Biochemist: The target is a STAS/SEC14 domain-containing protein from Spirochaetota.

Target sequence: MGVQWIEIKGKKILYVDYRGVTKTEDSLKILREAIEIERASAGGLLLLQNYEGTHANEEFVAEIKRLGAEVSDKLAKNAVVGLSGIKKIFLSAYVRFSGEKVLRSFNTEAEAHDWLVL

Starting minibinder: MKVDLDKARRLFERIVDTGAGDDADKVDAAVATLETKEEARNFLIYIGLYAVRQAGGNINLDDYVFARQFFTREQLAEIARENQ

Predicted complex (target, then binder):
Amino acid sequence: MGVQWIEIKGKKILYVDYRGVTKTEDSLKILREAIEIERASAGGLLLLQNYEGTHANEEFVAEIKRLGAEVSDKLAKNAVVGLSGIKKIFLSAYVRFSGEKVLRSFNTEAEAHDWLVL
Amino acid sequence: MKVDLDKARRLFERIVDTGAGDDADKVDAAVATLETKEEARNFLIYIGLYAVRQAGGNINLDDYVFARQFFTREQLAEIARENQ
Repeated sequence: MGVQWIEIKGKKILYVDYRGVTKTEDSLKILREAIEIERASAGGLLLLQNYEGTHANEEFVAEIKRLGAEVSDKLAKNAVVGLSGIKKIFLSAYVRFSGEKVLRSFNTEAEAHDWLVL
Repeated sequence: MKVDLDKARRLFERIVDTGAGDDADKVDAAVATLETKEEARNFLIYIGLYAVRQAGGNINLDDYVFARQFFTREQLAEIARENQ
């Protein structure tokens, strides 16, 4: 739970873990901490986000859209795990529609790690 | 404007009926069969409409909130009305 740096095969990855968070205020705190680190980055950032077991709520989703847009140019790769139901399908369709190459969903963190270090 | 959603609906139903929606690689492969950006946009619209229908008569409000990231409530309502 929370924001930390991890290292996989010599590459630094910003790991943002939302698992176990039950209050919207706590998820927003994690989001804002991650955004500050992204904002301060020189670019080329490798991001891994875990949403397993999380619930979308309108406040969090609006804030991630707003703040994520501010730092989107800082990311070289943005890997997401833990999406279920139609959210996974939606993300895939969005990537296809937008031509986005930075954002990708994975079944597991191990698969995300493999992609992030390519 | 009326949107042709037949291909989008068939693709979505195929992903759900085969259980492919639980596998990110299978989802990506299925979505890749959409041949144009317009077809991909129509698929996004269909998913948004599906999410609105689920919220209106179903338990999973998470999908509705997620769809709102890509479409306003007004856009979804207008598209739904035009495709009755």

Structural biologist: All the structures and outcomes here are computed predictions, with no experimental test behind them.

Biochemist: What happens when the binder changes L to S at position 44 and R to Q at position 68?

Structural biologist: Predicted binding is much weaker, with no reliable pose. In the starting design, L44 on helix 3 rests against the target's F90, A93, Y94 and F97, while R68 on helix 4 pairs with its E58. Small, polar serine probably cannot cover that hydrophobic patch, and glutamine lacks the charge, but their effects cannot be separated.

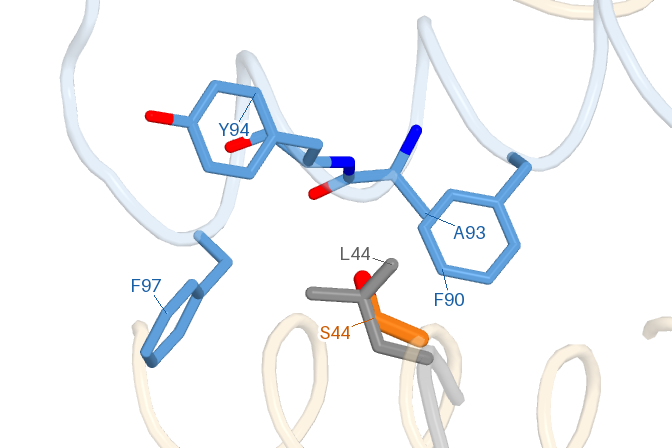
L to S at binder position 44, with the old side chain gray, the new one orange, and target F90, A93, Y94 and F97 blue. Here and below, any dashes link polar atoms that lie close in one sampled model; some don't hold up in repeat predictions, and the text doesn't count them.

Biochemist: And K to L at position 37, with F to I at position 66?

Structural biologist: These are predicted to diminish binding sharply. The binder's K37 only grazes target F97 and S98, whereas its F66 lies against K87 and F90. Losing that aromatic ring is a plausible cause, though the swaps come together and leave no trustworthy pose to inspect.

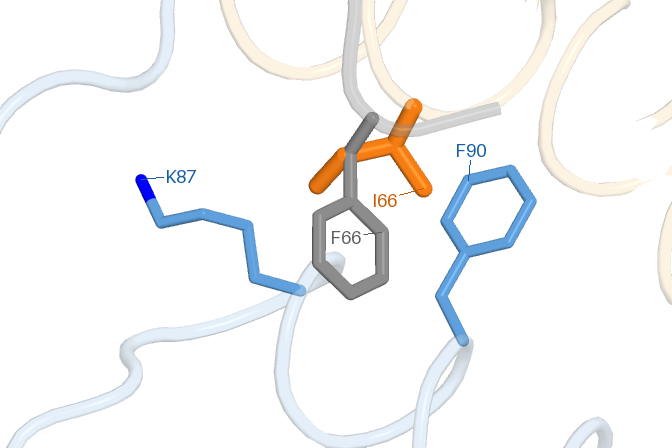
F to I at binder position 66, with target K87 and F90.

Biochemist: What about G to D at position 21?

Structural biologist: Predicted binding is much stronger, and this becomes the baseline. The loop glycine hardly reaches the target, but aspartate settles against its G85 and I89. Elsewhere, binder D62 gains a salt bridge to target K87 and F66 meets L83, while two backbone hydrogen bonds disappear. A short polar side chain may steady this loop.

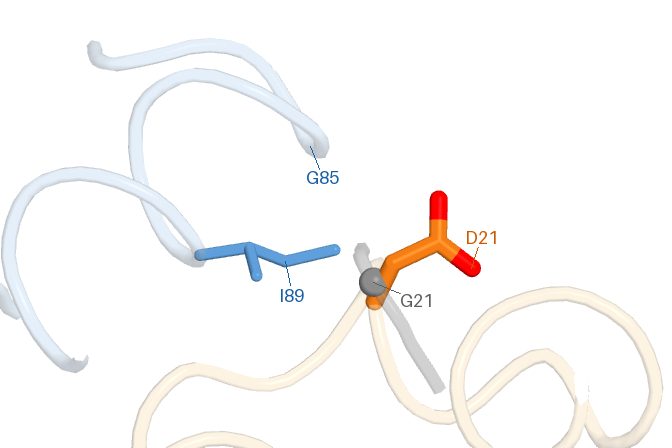
G to D at binder position 21, with target G85 and I89.

Biochemist: How does I to R at position 15 fare?

Structural biologist: It is predicted to diminish binding greatly, and no dependable pose emerges. I15, on helix 1, touches the target's I89. Arginine probably brings too much bulk and charge to a hydrophobic contact.

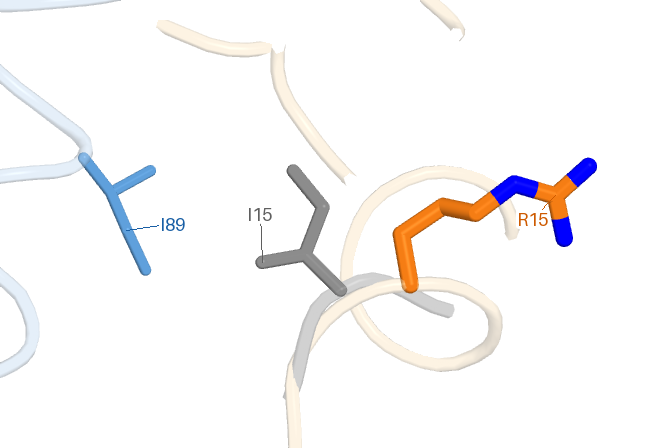
I to R at binder position 15, with target I89.

Biochemist: Suppose we change D to L at position 21.

Structural biologist: Predicted binding is far weaker, with no convincing placement of the binder. Aspartate sits against target G85 and I89, so leucine might seem suitable. Since even glycine does better, I infer that this loop accommodates a bulky hydrophobic group poorly.

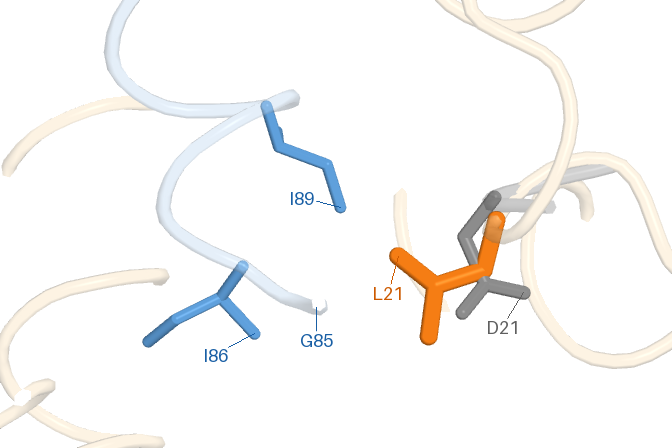
D to L at binder position 21, with target G85, I86 and I89.

Biochemist: What does A to V at position 40 do?

Structural biologist: It is predicted to diminish binding. Both side chains, on helix 3, contact the target's R96 and F97. Binder V31 and A32 gain backbone hydrogen bonds to R96, but F66 loses target L83. Branched valine may crowd a tight spot and shift the binder.

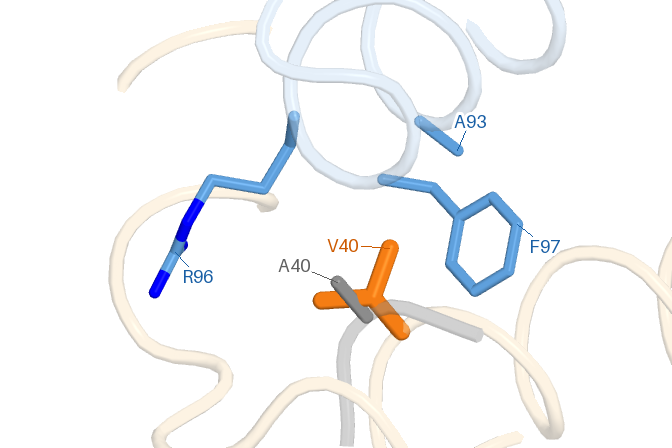
A to V at binder position 40, with target A93, R96 and F97.

Biochemist: And I to L at position 47?

Structural biologist: This is predicted to boost binding, so it joins the baseline. Leucine keeps isoleucine's contacts with target I89 and F90 and gives up I86, while binder V27 reaches target K88. It may fit better or favor helix 3's geometry; the contacts alone don't settle it.

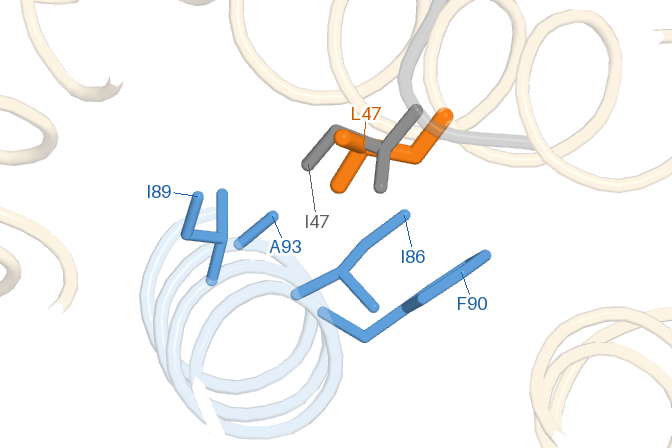
I to L at binder position 47, with target I86, I89, F90 and A93.

Biochemist: How about V to L at position 27?

Structural biologist: Predicted binding is much weaker. On helix 2, valine touches target K88 and I89, and leucine adds S92. Although binder D21 and D28 gain polar contacts, D21 leaves target G85, D23 loses its hydrogen bond to N107, and A24 leaves K88. The longer side chain seems to push its neighbors out of place.

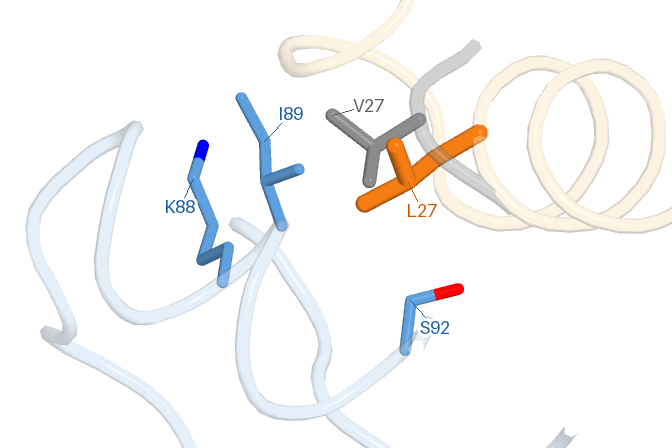
V to L at binder position 27, with target K88, I89 and S92.

Biochemist: What comes of Q to L at position 69?

Structural biologist: Stronger predicted binding, and the swap is carried forward. Both residues lie against the target's V61 from helix 4. The partner is unchanged, but leucine probably offers it a better hydrophobic surface than glutamine's amide does.

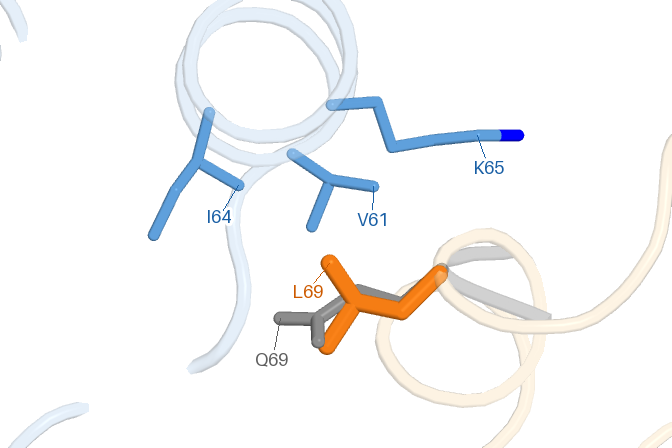
Q to L at binder position 69, with target V61, I64 and K65.

Biochemist: And D to N at position 4?

Structural biologist: Predicted binding is essentially unchanged, so the baseline stays. Neither residue in this loop touches the target consistently, which may be why the charge matters little.

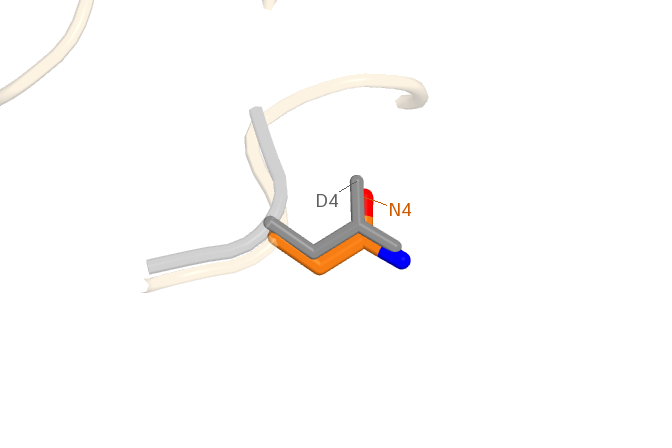
D to N at binder position 4, with no target residue close enough to draw.

Biochemist: What about D to N at position 62, plus L to A at position 69?

Structural biologist: Together they are predicted to diminish binding. Asparagine, on helix 4, keeps the contacts with target H55 and A56, but the salt bridge to K87 becomes a hydrogen bond. Alanine only brushes the target's V61, which leucine covers. Either loss could contribute.

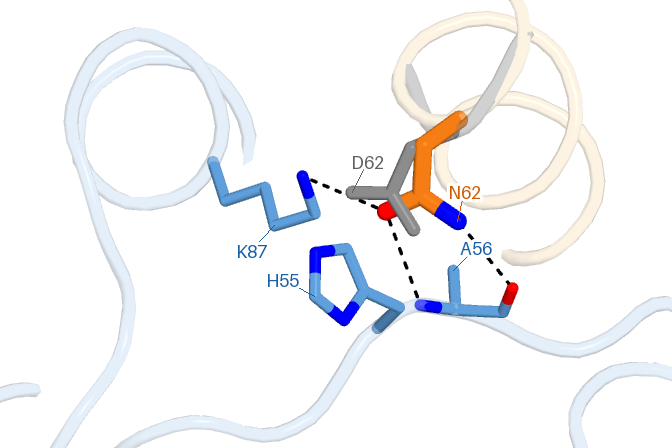
D to N at binder position 62, with target H55, A56 and K87.

Biochemist: How does A to V at position 51 turn out?

Structural biologist: Predicted binding stays about level, and the swap is not kept. Either residue on helix 3 touches target F90. With valine, binder L47 also reaches target I86 and F71 reaches F90, so added contacts need not bring a gain.

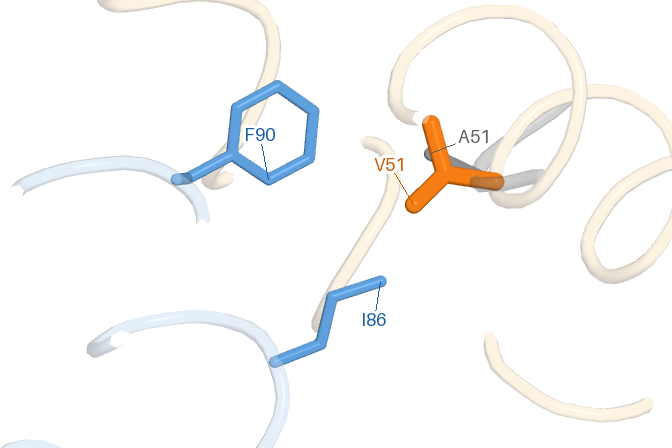
A to V at binder position 51, with target I86 and F90.

Biochemist: And A to P at position 8, together with A to V at position 51?

Structural biologist: There is little change in predicted binding, and the baseline holds. Valine again meets target F90, while position 8, on helix 1, has no lasting target contact either way. Since valine alone is neutral, proline appears tolerated, despite its tendency to disrupt helices.

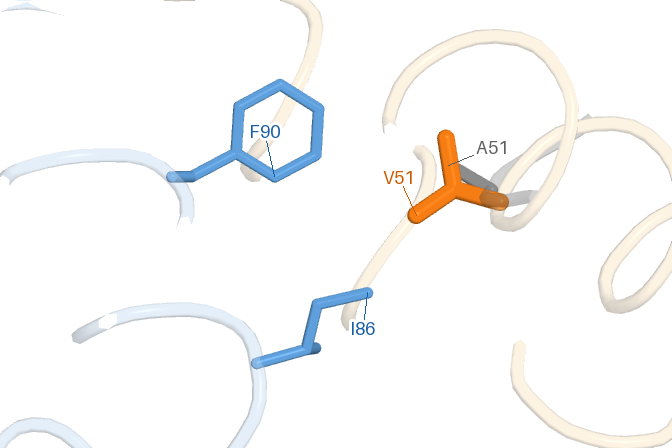
A to V at binder position 51, with target I86 and F90.

Biochemist: What happens with D to P at position 62?

Structural biologist: Predicted binding is about the same, so aspartate stays. Proline keeps target H55 but loses the backbone hydrogen bond to A56 and the salt bridge to K87. Those bonds look dispensable, unless proline's rigidity compensates. That hints that alanine at 69 causes the drop in the earlier paired step.

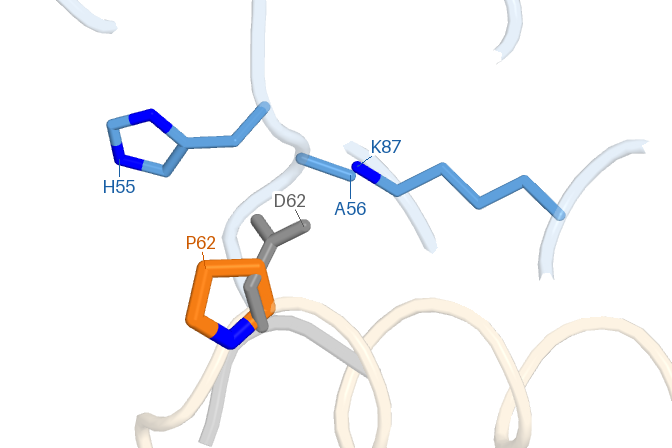
D to P at binder position 62, with target H55, A56 and K87.

Biochemist: What about F to L at position 43 and N to Y at position 83?

Structural biologist: The pair is predicted to boost binding, and both enter the baseline. On helix 3, phenylalanine touches target I89 and A93, and leucine only A93, while neighboring L44 gains target F97. Position 83, on helix 5, makes no persistent target contact before or after. The smaller residue at 43 may let the helix settle, but neither swap can be credited alone.

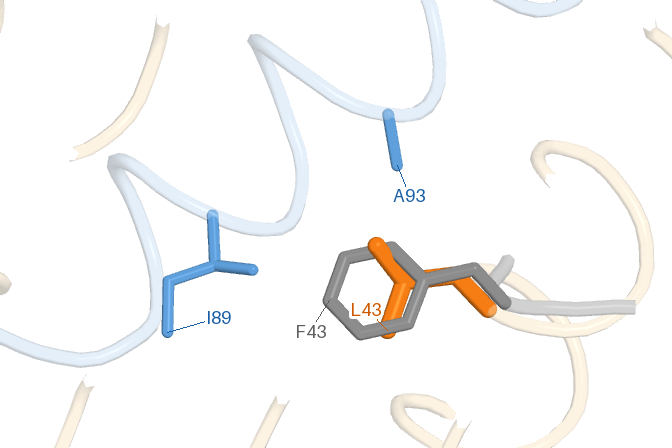
F to L at binder position 43, with target I89 and A93.

Biochemist: And K to R at position 37?

Structural biologist: Predicted binding hardly moves, and lysine stays. On helix 3, it leans on the target's F97, whereas arginine hydrogen-bonds to that residue's backbone. The two interactions seem a fair trade.

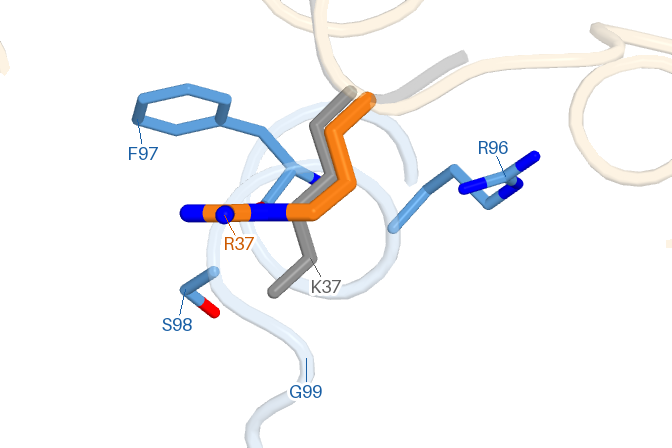
K to R at binder position 37, with target R96, F97, S98 and G99.

Biochemist: How does I to M at position 15 do?

Structural biologist: It leaves predicted binding much as it is and is not adopted. Methionine preserves the contact with target I89, though binder D21 loses a backbone hydrogen bond to K88. Set beside arginine, this suggests that hydrophobic character matters more here than exact shape.

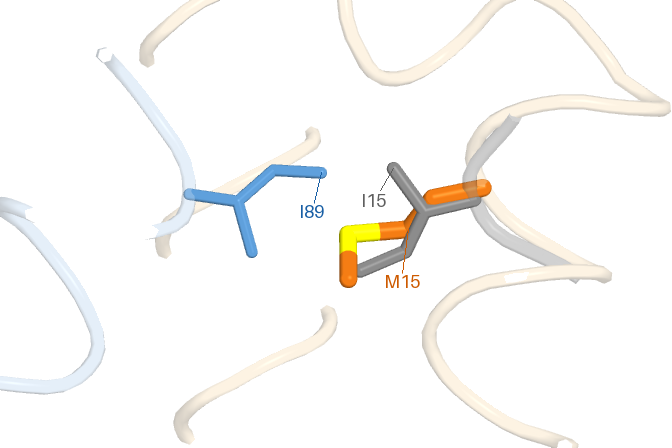
I to M at binder position 15, with target I89.

Biochemist: What about V to A at position 31?

Structural biologist: Predicted binding is similar, so the baseline stands. Valine on helix 2 touches target S92 and R96, and alanine keeps only S92. The contact with R96 apparently adds little.

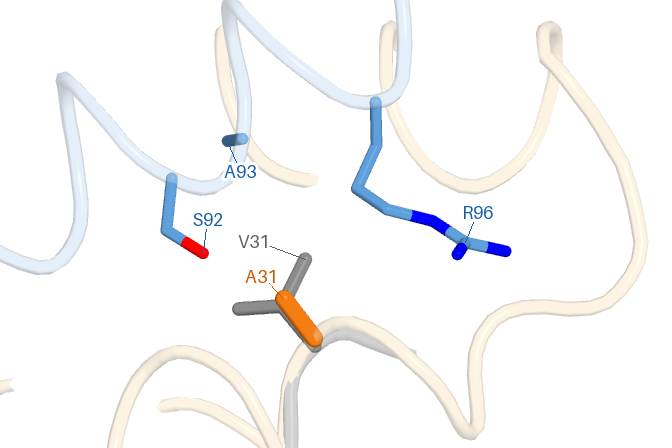
V to A at binder position 31, with target S92, A93 and R96.

Biochemist: And L to W at position 34, with A to F at position 67?

Structural biologist: These are predicted to diminish binding substantially. Loop residue 34 keeps its backbone hydrogen bond to target R96. On helix 4, phenylalanine adds target I86 to alanine's contact with F90, while binder K37 loses target F97. The large rings may crowd the interface, but either could be responsible.

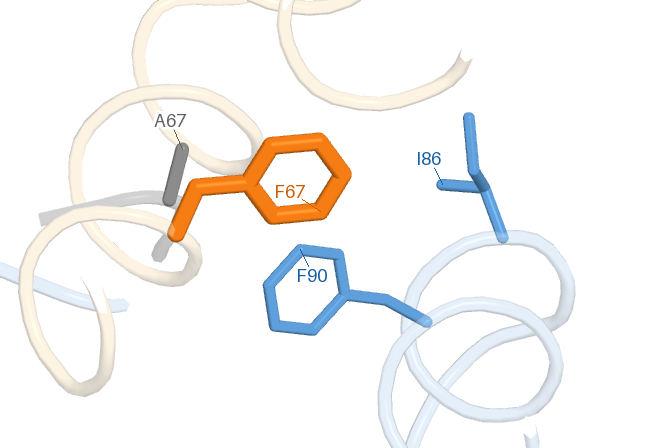
A to F at binder position 67, with target I86 and F90.

Biochemist: Which design comes out best overall?

Structural biologist: The one carrying D21, L43, L47, L69 and Y83. Its predicted binding is much stronger than the starting design's, and its interface is modelled with confidence.

Final sequence: MKVDLDKARRLFERIVDTGADDDADKVDAAVATLETKEEARNLLIYLGLYAVRQAGGNINLDDYVFARLFFTREQLAEIAREYQ

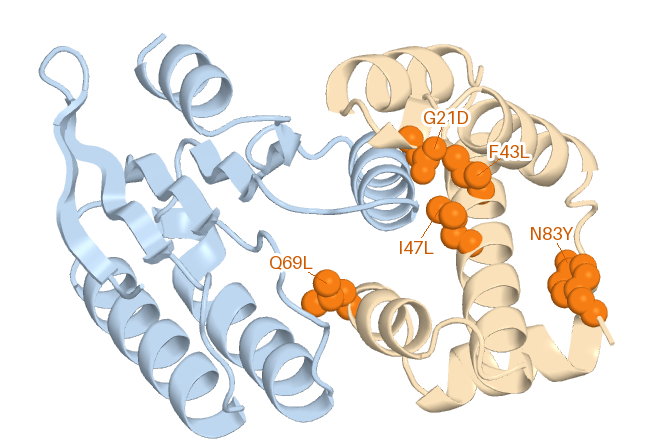
The whole final complex, with the target pale blue, the binder pale orange, and side chains that differ from the start as orange spheres.

Biochemist: So what does this target want from a binder?

Structural biologist: The predictions favor hydrophobic coverage of its helical face at I86, I89, F90, A93, Y94 and F97. Binder L43, L44, L47, F66 and F70 supply much of that, although the evidence for 43, 44 and 66 comes from paired swaps, and 70 is never varied. Isoleucine or methionine at binder position 15 suits target I89, and leucine at 69 suits target V61.

Around that core, they favor aspartate at binder position 21 and compact residues at 27 and 40. Binder D23 and D28 add hydrogen bonds to target N107 and S92, while D62's salt bridge seems replaceable.

The models argue against arginine at 15, leucine at 21 or 27, valine at 40, and large aromatic rings at 34 and 67 together. Side chains that fit without displacing their neighbors appear to matter more than extra contacts.